The target is a bacterial nucleotidyltransferase substrate binding protein-like protein.

Target sequence: MYDLSLLKEKLQQINDALSRIEKRSSAVKAPADFMKTDANQDKLDAIAMLLIAIGESFKKIDKETEGSFLKKYPEIDWKGVIGVRHVLAHDYFDIDVEEIYKICKQDIPVLRKVISRMLSEMK

Starting nanobody, numbered sequentially along the chain: QVQLVETGGGLVQPGGSLRLSCTASGFTISNYIMNWVRQAPGKGLEWLSSILGSFNLKLYADSVKGRFTISRDNAKNTLYLQMNSLQPDDTAVYFCAKNESGDVNDEELYWGQGTQVTVSS

Predicted starting complex, target first:
Amino acid sequence: MYDLSLLKEKLQQINDALSRIEKRSSAVKAPADFMKTDANQDKLDAIAMLLIAIGESFKKIDKETEGSFLKKYPEIDWKGVIGVRHVLAHDYFDIDVEEIYKICKQDIPVLRKVISRMLSEMK
Amino acid sequence: QVQLVETGGGLVQPGGSLRLSCTASGFTISNYIMNWVRQAPGKGLEWLSSILGSFNLKLYADSVKGRFTISRDNAKNTLYLQMNSLQPDDTAVYFCAKNESGDVNDEELYWGQGTQVTVSS
């Protein structure tokens, strides 16, 4: 029921977005570092937007595959990934820097490995 | 002061189940990568499972995938390992371990005292 070629393209776009998050967070050593300079605050804003886009992309994948694709990778809590938008945007200017830091340092590297495995398993 | 205390080990027959608990104090487990590791008699340390991140990621070694389940109760600051279909090769001291930092690339671990699991017919 779903186009594997289109799915692969969406996963590659997600992988690119994840790489951009890792690049922007690579010099950040503690949550407070995001707020130390204007440049780091710009990185925080970009990371937040990329996380929202990633969540929306996985929501679309899950809908288009009728839940059949993402469930093959149970090491990821896909509800958490898809719902990241709600975690980030509580109030219109109340971003949770500590949660973004944890996502960047713990979640993103593992999610990249899972996406790479997905792509390798789809010729 | 960081402290990890494992409980729930014991003697079980092949095919049996056990649930290990690890109660943490001195830090909040939800902020750190938490791990289960075991050491069989005369062998090195074997990583089994990790739980981490805001996405509640759960990772398993191939040797335990499908049989063991990691979980955490953040309100009780407690990590769990549900072990099913246990076999004699699962006999080991089981350790709860915390990564020293909240960064997945930091390989240094803080260890609990361990709990003995013996699977014997």

All structures and effects on binding described here were computed rather than measured.

## Round 1: Position 57

Binder leucine 57, in CDR2, was mutated to isoleucine, and predicted affinity increased greatly. Leucine had rested against target Ile76, Asp107 and Val110. Isoleucine kept the latter two contacts, while nearby binder Phe55 gained a backbone-to-backbone hydrogen bond with target Asp77. A side chain that branches closer to the backbone may have settled the loop into a better shape. This variant became the working design.

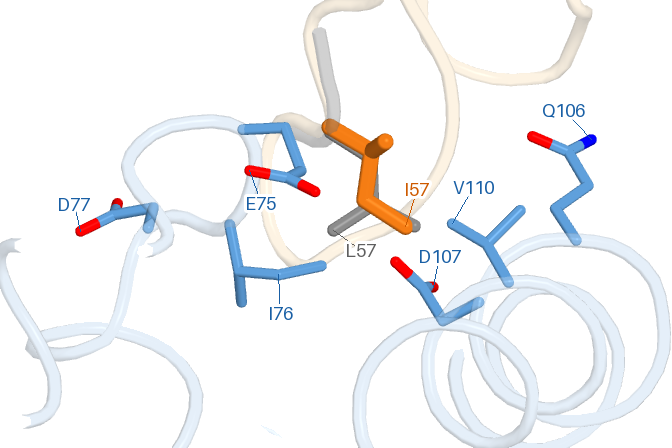
Binder leucine 57 (gray) to isoleucine (orange), with target residues in blue, including Ile76, Asp77, Asp107 and Val110. Each close-up shows one of several predicted models, with close polar atoms joined by dashes; a bond that most other predictions lack is treated as absent in the text.

## Round 2: Positions 32 and 52

Mutating binder tyrosine 32 to glycine and leucine 52 to asparagine was predicted to be very damaging. Tyr32 had only grazed target Gln106, whereas Leu52 had packed against it. The variant could not be placed reliably on the target. A looser CDR1 or the loss of nonpolar packing could have been responsible.

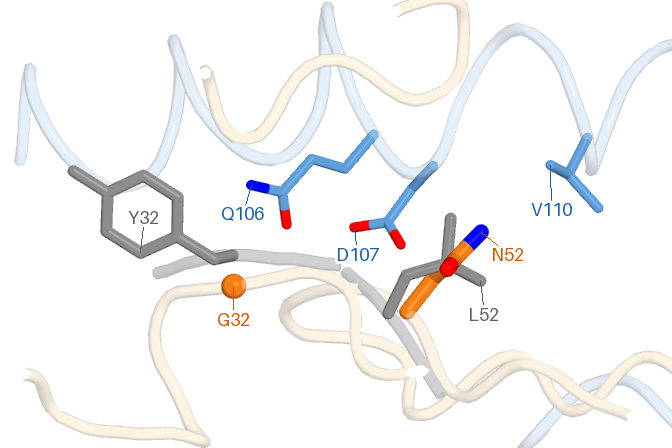
Binder leucine 52 to asparagine and tyrosine 32 to glycine, with target Gln106, Asp107 and Val110.

## Round 3: Positions 53 and 55

In CDR2, glycine 53 to threonine was paired with phenylalanine 55 to tyrosine. The predicted effect was strongly negative, and no dependable complex emerged. The backbone of Gly53 had hydrogen-bonded to target Gln106, and Phe55 had nestled among target Gly80, Val81, Val84, Ile103 and Asp107. Threonine may have crowded the loop, or the tyrosine hydroxyl may have suited that largely nonpolar patch poorly.

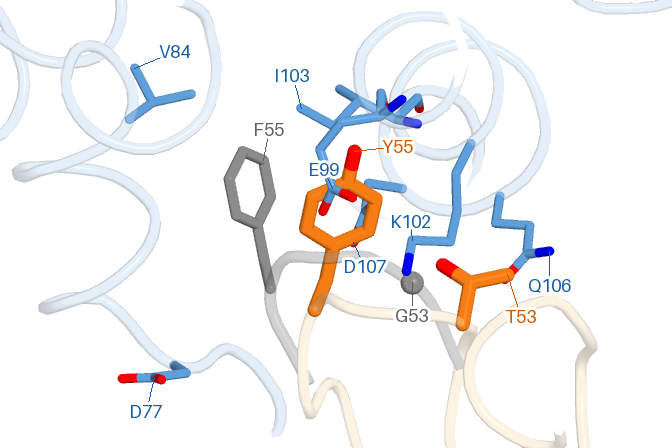
Binder glycine 53 to threonine and phenylalanine 55 to tyrosine, overlaid on the working design's pose, with target Val84, Ile103, Gln106 and Asp107.

## Round 4: Position 56

Lengthening CDR2 asparagine 56 to glutamine was computed to be unfavorable. Both amides made only glancing contact with target Glu75, Asp77 and Asp107, so the contacts did not explain the difference. The working design kept asparagine.

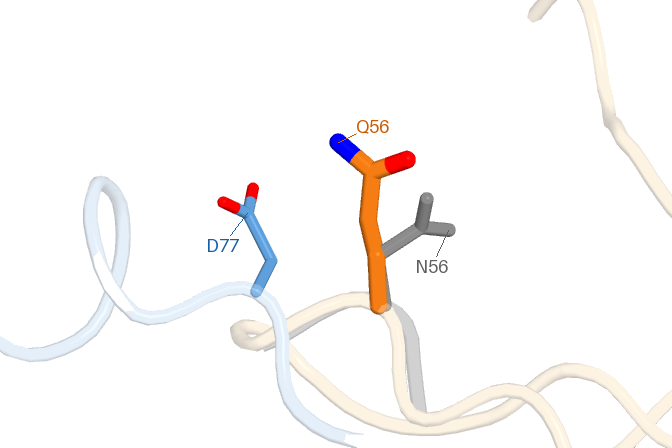
Binder asparagine 56 to glutamine, with target Asp77.

## Round 5: Positions 52, 54 and 57

Three CDR2 mutations came together: leucine 52 to glycine, serine 54 to tyrosine and isoleucine 57 back to leucine. Predicted affinity decreased sharply, and the binder's placement became uncertain. The set removed the side chain lying against target Gln106, replaced the small hydrogen-bond partner of target Glu99 with a bulky ring, and undid round 1. Any of these could have contributed.

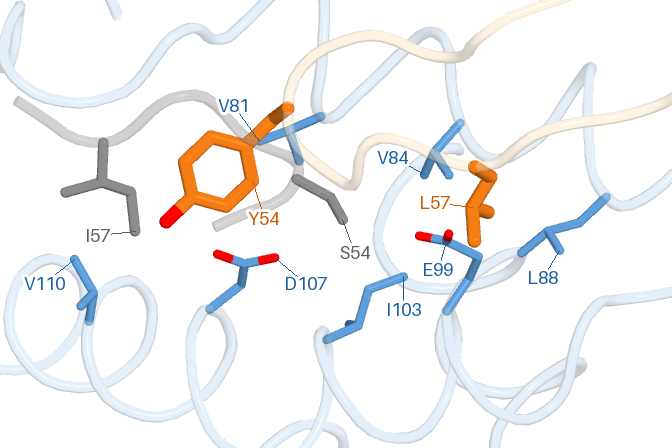
Binder serine 54 to tyrosine and isoleucine 57 to leucine, with target Val84, Glu99, Ile103, Asp107 and Val110.

## Round 6: Position 59

The CDR2 mutation leucine 59 to lysine was expected to hurt binding badly. Leucine had leaned on target Glu75. Although lysine might seem a natural partner for that acid, the variant gave no trustworthy model of the complex. Leucine's packing was perhaps worth more than a possible charge pair.

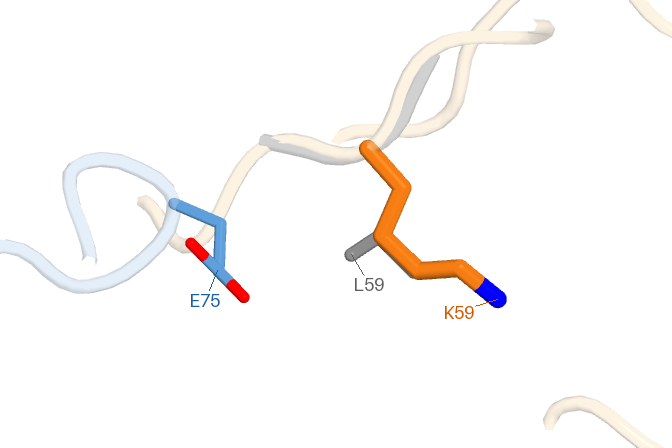
Binder leucine 59 to lysine, superimposed on the working design's pose, with target Glu75.

## Round 7: Position 31

In CDR1, asparagine 31 to glutamate was computed to be highly unfavorable. Asn31 had formed a backbone hydrogen bond with target Gln106. Glutamate could in principle do the same, but no reliable binding arrangement was found, leaving it unclear whether charge, length or loop shape mattered.

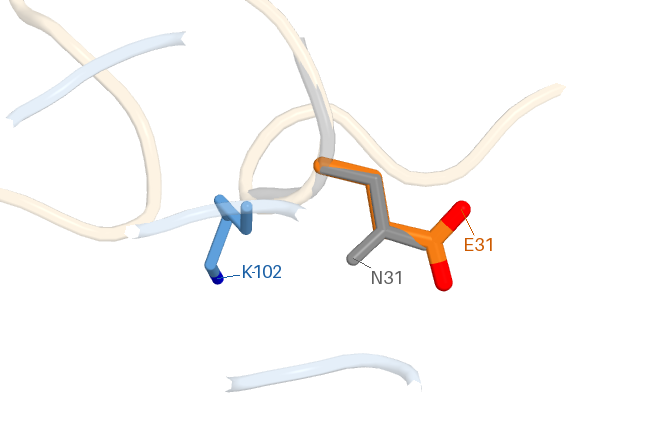
Binder asparagine 31 to glutamate, overlaid on the working design's pose, with target Lys102.

## Round 8: Position 54

Mutating binder serine 54 to glycine had a large negative predicted effect. The backbone hydrogen bond to target Asp107 survived, but the hydrogen bond to target Glu99 and the packing against Ile103 vanished with the side chain. Binder Phe55 also lost its backbone bond to target Asp77. Serine therefore appeared both to supply contacts and to steady its neighbor.

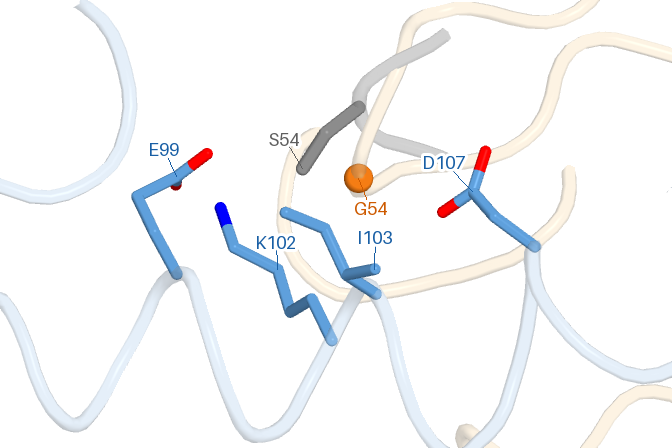
Binder serine 54 to glycine, with target Glu99, Lys102, Ile103 and Asp107.

## Round 9: Position 55

When binder phenylalanine 55 was mutated to leucine, predicted affinity decreased steeply. The ring had spanned target Gly80, Val81 and Val84 on one helical stretch and Ile103 and Asp107 on another. With leucine, the binder could not be positioned with confidence. Hydrophobicity alone seemed insufficient, probably because the patch needed the ring's broad, flat surface.

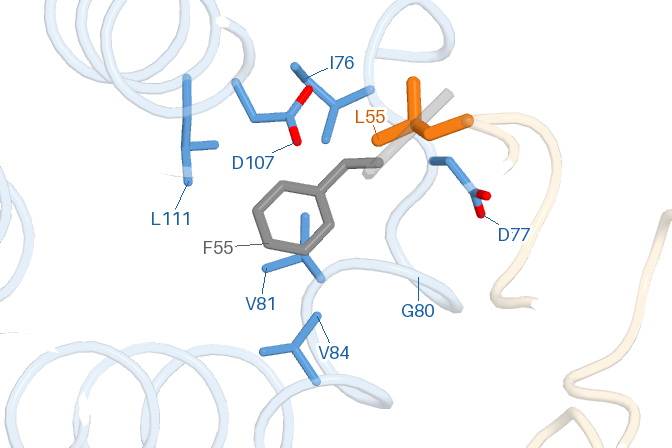
Binder phenylalanine 55 to leucine, with target Asp77, Gly80, Val81, Val84 and Asp107.

## Round 10: Positions 33, 102 and 103

Isoleucine 33 to valine in CDR1 was combined with glycine 102 to glutamine and aspartate 103 to tyrosine in CDR3. Together they were predicted to be advantageous. Binder Val33 still lay against target Gln106, and binder Tyr103, like the aspartate, against target Lys105. Binder Gln102 kept the backbone hydrogen bond to target Gln106 and added packing against target Tyr101. That contact was a plausible contributor, though no mutation was tested alone. All three entered the working design.

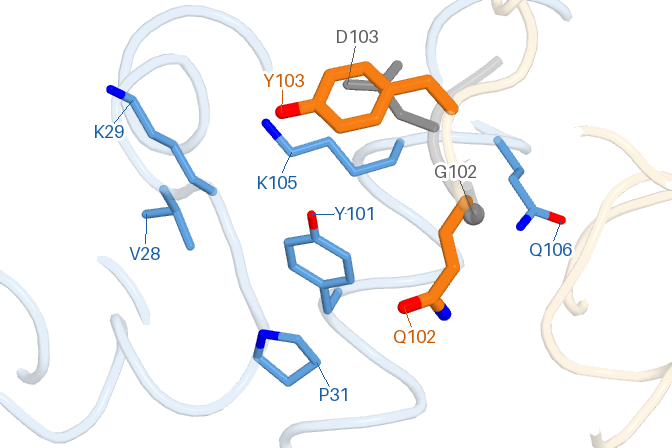
Binder glycine 102 to glutamine and aspartate 103 to tyrosine, with target Tyr101, Lys105 and Gln106.

## Round 11: Position 54

Binder serine 54 to tryptophan was predicted to be severely damaging. The large ring reached target Gly80, Val84 and Val87 while still touching Glu99 and Ile103, and the backbone bond to target Asp107 remained. However, the hydrogen bond to Glu99 was lost, as was the backbone bond between binder Phe55 and target Asp77. Glycine had lost the same bonds, suggesting that extra packing could not make up for them.

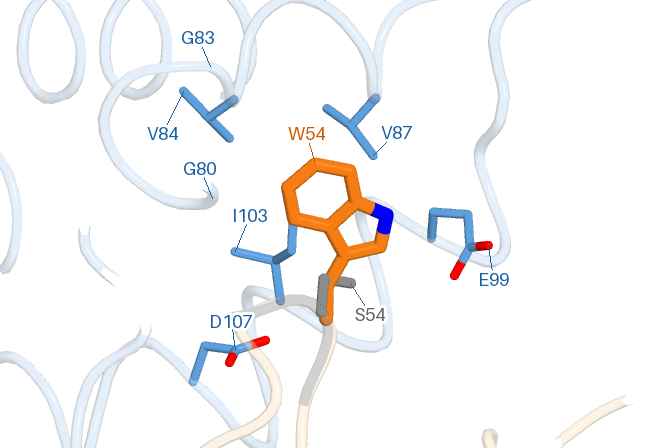
Binder serine 54 to tryptophan, with target Gly80, Val84, Val87, Glu99 and Ile103.

## Round 12: Position 31

Mutating binder asparagine 31 to histidine was expected to hurt. Both residues made the backbone hydrogen bond to target Gln106, so the contacts offered no explanation. The predicted penalty was milder than glutamate's in round 7, but asparagine stayed.

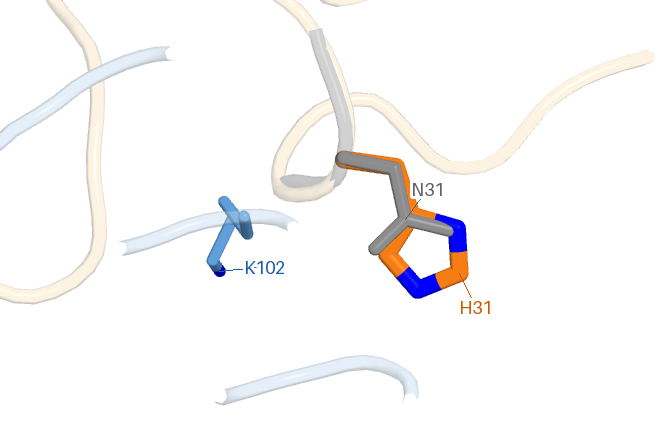
Binder asparagine 31 to histidine, with target Lys102.

## Round 13: Positions 54, 55 and 58

CDR2 received serine 54 to histidine, phenylalanine 55 to tyrosine and lysine 58 to tyrosine. The combination was computed to be very unfavorable, with no credible placement on the target. It altered the partner of target Glu99, the ring on the nonpolar patch, and the residue whose backbone paired with that of target Glu75. As in round 3, tyrosine at 55 came with other mutations, so its own effect remained unknown.

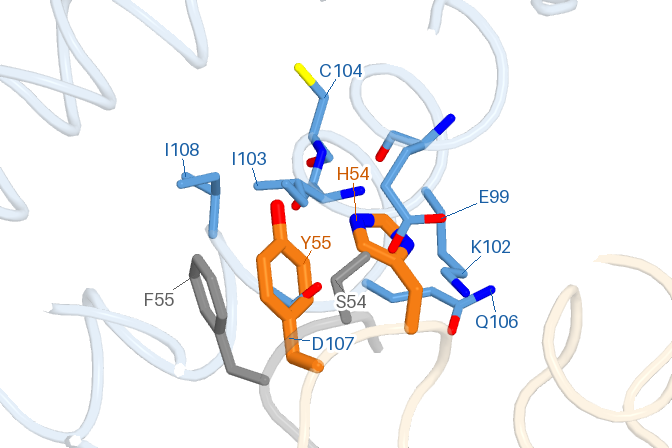
Binder serine 54 to histidine and phenylalanine 55 to tyrosine, superimposed on the working design's pose, with target Glu99, Ile103 and Asp107.

## Round 14: Positions 32 and 54

With binder tyrosine 32 mutated to phenylalanine and serine 54 to asparagine, predicted affinity decreased greatly. Tyr32 had merely brushed target Gln106, while Ser54 had engaged target Glu99, Ile103 and Asp107. The new complex was too uncertain to interpret. Earlier single mutations made the loss of serine the likelier cause, but this pair could not establish it.

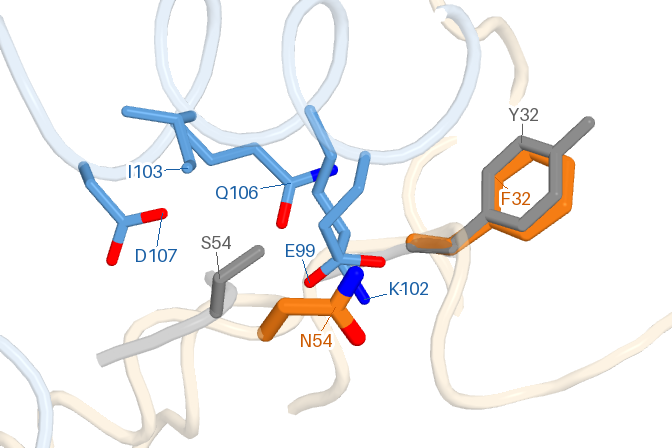
Binder serine 54 to asparagine and tyrosine 32 to phenylalanine, overlaid on the working design's pose, with target Glu99, Ile103 and Gln106.

## Round 15: Positions 32 and 103

Binder tyrosine 32 was mutated to serine and tyrosine 103 back to aspartate, and the predicted effect was positive. Ser32 touched target Gln106 only lightly, as tyrosine had. Binder Asp103 just skimmed target Lys105, against which Tyr103 had packed. These contacts did not account for the gain, and neither mutation could be credited alone. Both were carried forward.

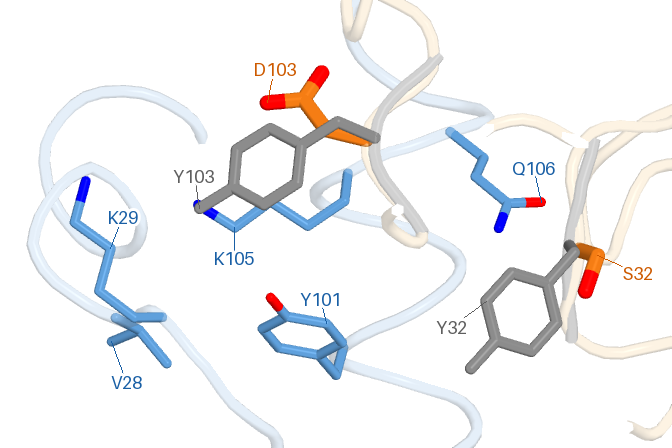
Binder tyrosine 103 to aspartate and tyrosine 32 to serine, with target Tyr101, Lys105 and Gln106.

## What the predictions favored

The design from round 15 was the best overall, with much higher predicted affinity than the start and a confidently modelled interface. It carried tyrosine 32 to serine, isoleucine 33 to valine, leucine 57 to isoleucine and glycine 102 to glutamine.

Final sequence: QVQLVETGGGLVQPGGSLRLSCTASGFTISNSVMNWVRQAPGKGLEWLSSILGSFNIKLYADSVKGRFTISRDNAKNTLYLQMNSLQPDDTAVYFCAKNESQDVNDEELYWGQGTQVTVSS

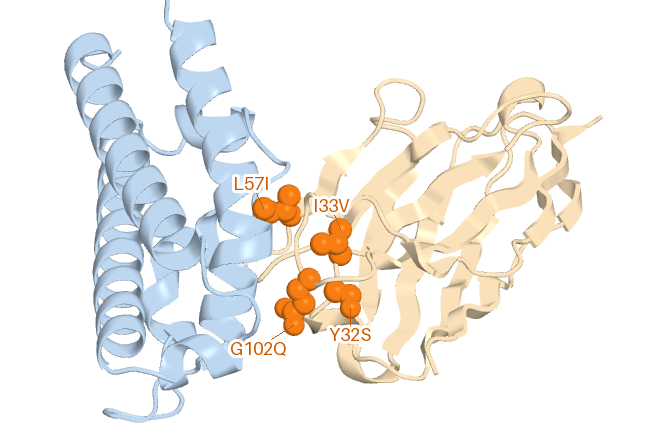
The whole final complex, with the target pale blue, the binder pale orange and side chains differing from the start as orange spheres.

The predictions favored an interface centered on CDR2. Binder position 54 suited a small hydroxyl side chain that could bond to target Glu99, and position 55 a nonpolar aromatic ring across the target's helices. At 57, isoleucine was preferred to leucine beside target Asp107 and Val110, and at 59, leucine to lysine against target Glu75.

Backbone hydrogen bonds surrounded this core. Binder Asn31, Gly53 and Gln102 converged on target Gln106, with binder Val33 and Leu52 supplying nonpolar packing there. Binder Ser30, Lys58 and Val104 bonded to target Lys102, Glu75 and Lys105, respectively. Binder positions 32, 33, 102 and 103 accepted changes, although these were only tested in combination.

The predictions argued against removing or enlarging the binder's side chain at 54, trading the ring at 55 for leucine, placing lysine at 59, lengthening Asn56, or replacing Asn31 with glutamate or histidine. They favored preserving CDR2's hydrogen bonds over adding bulk to reach more of the target.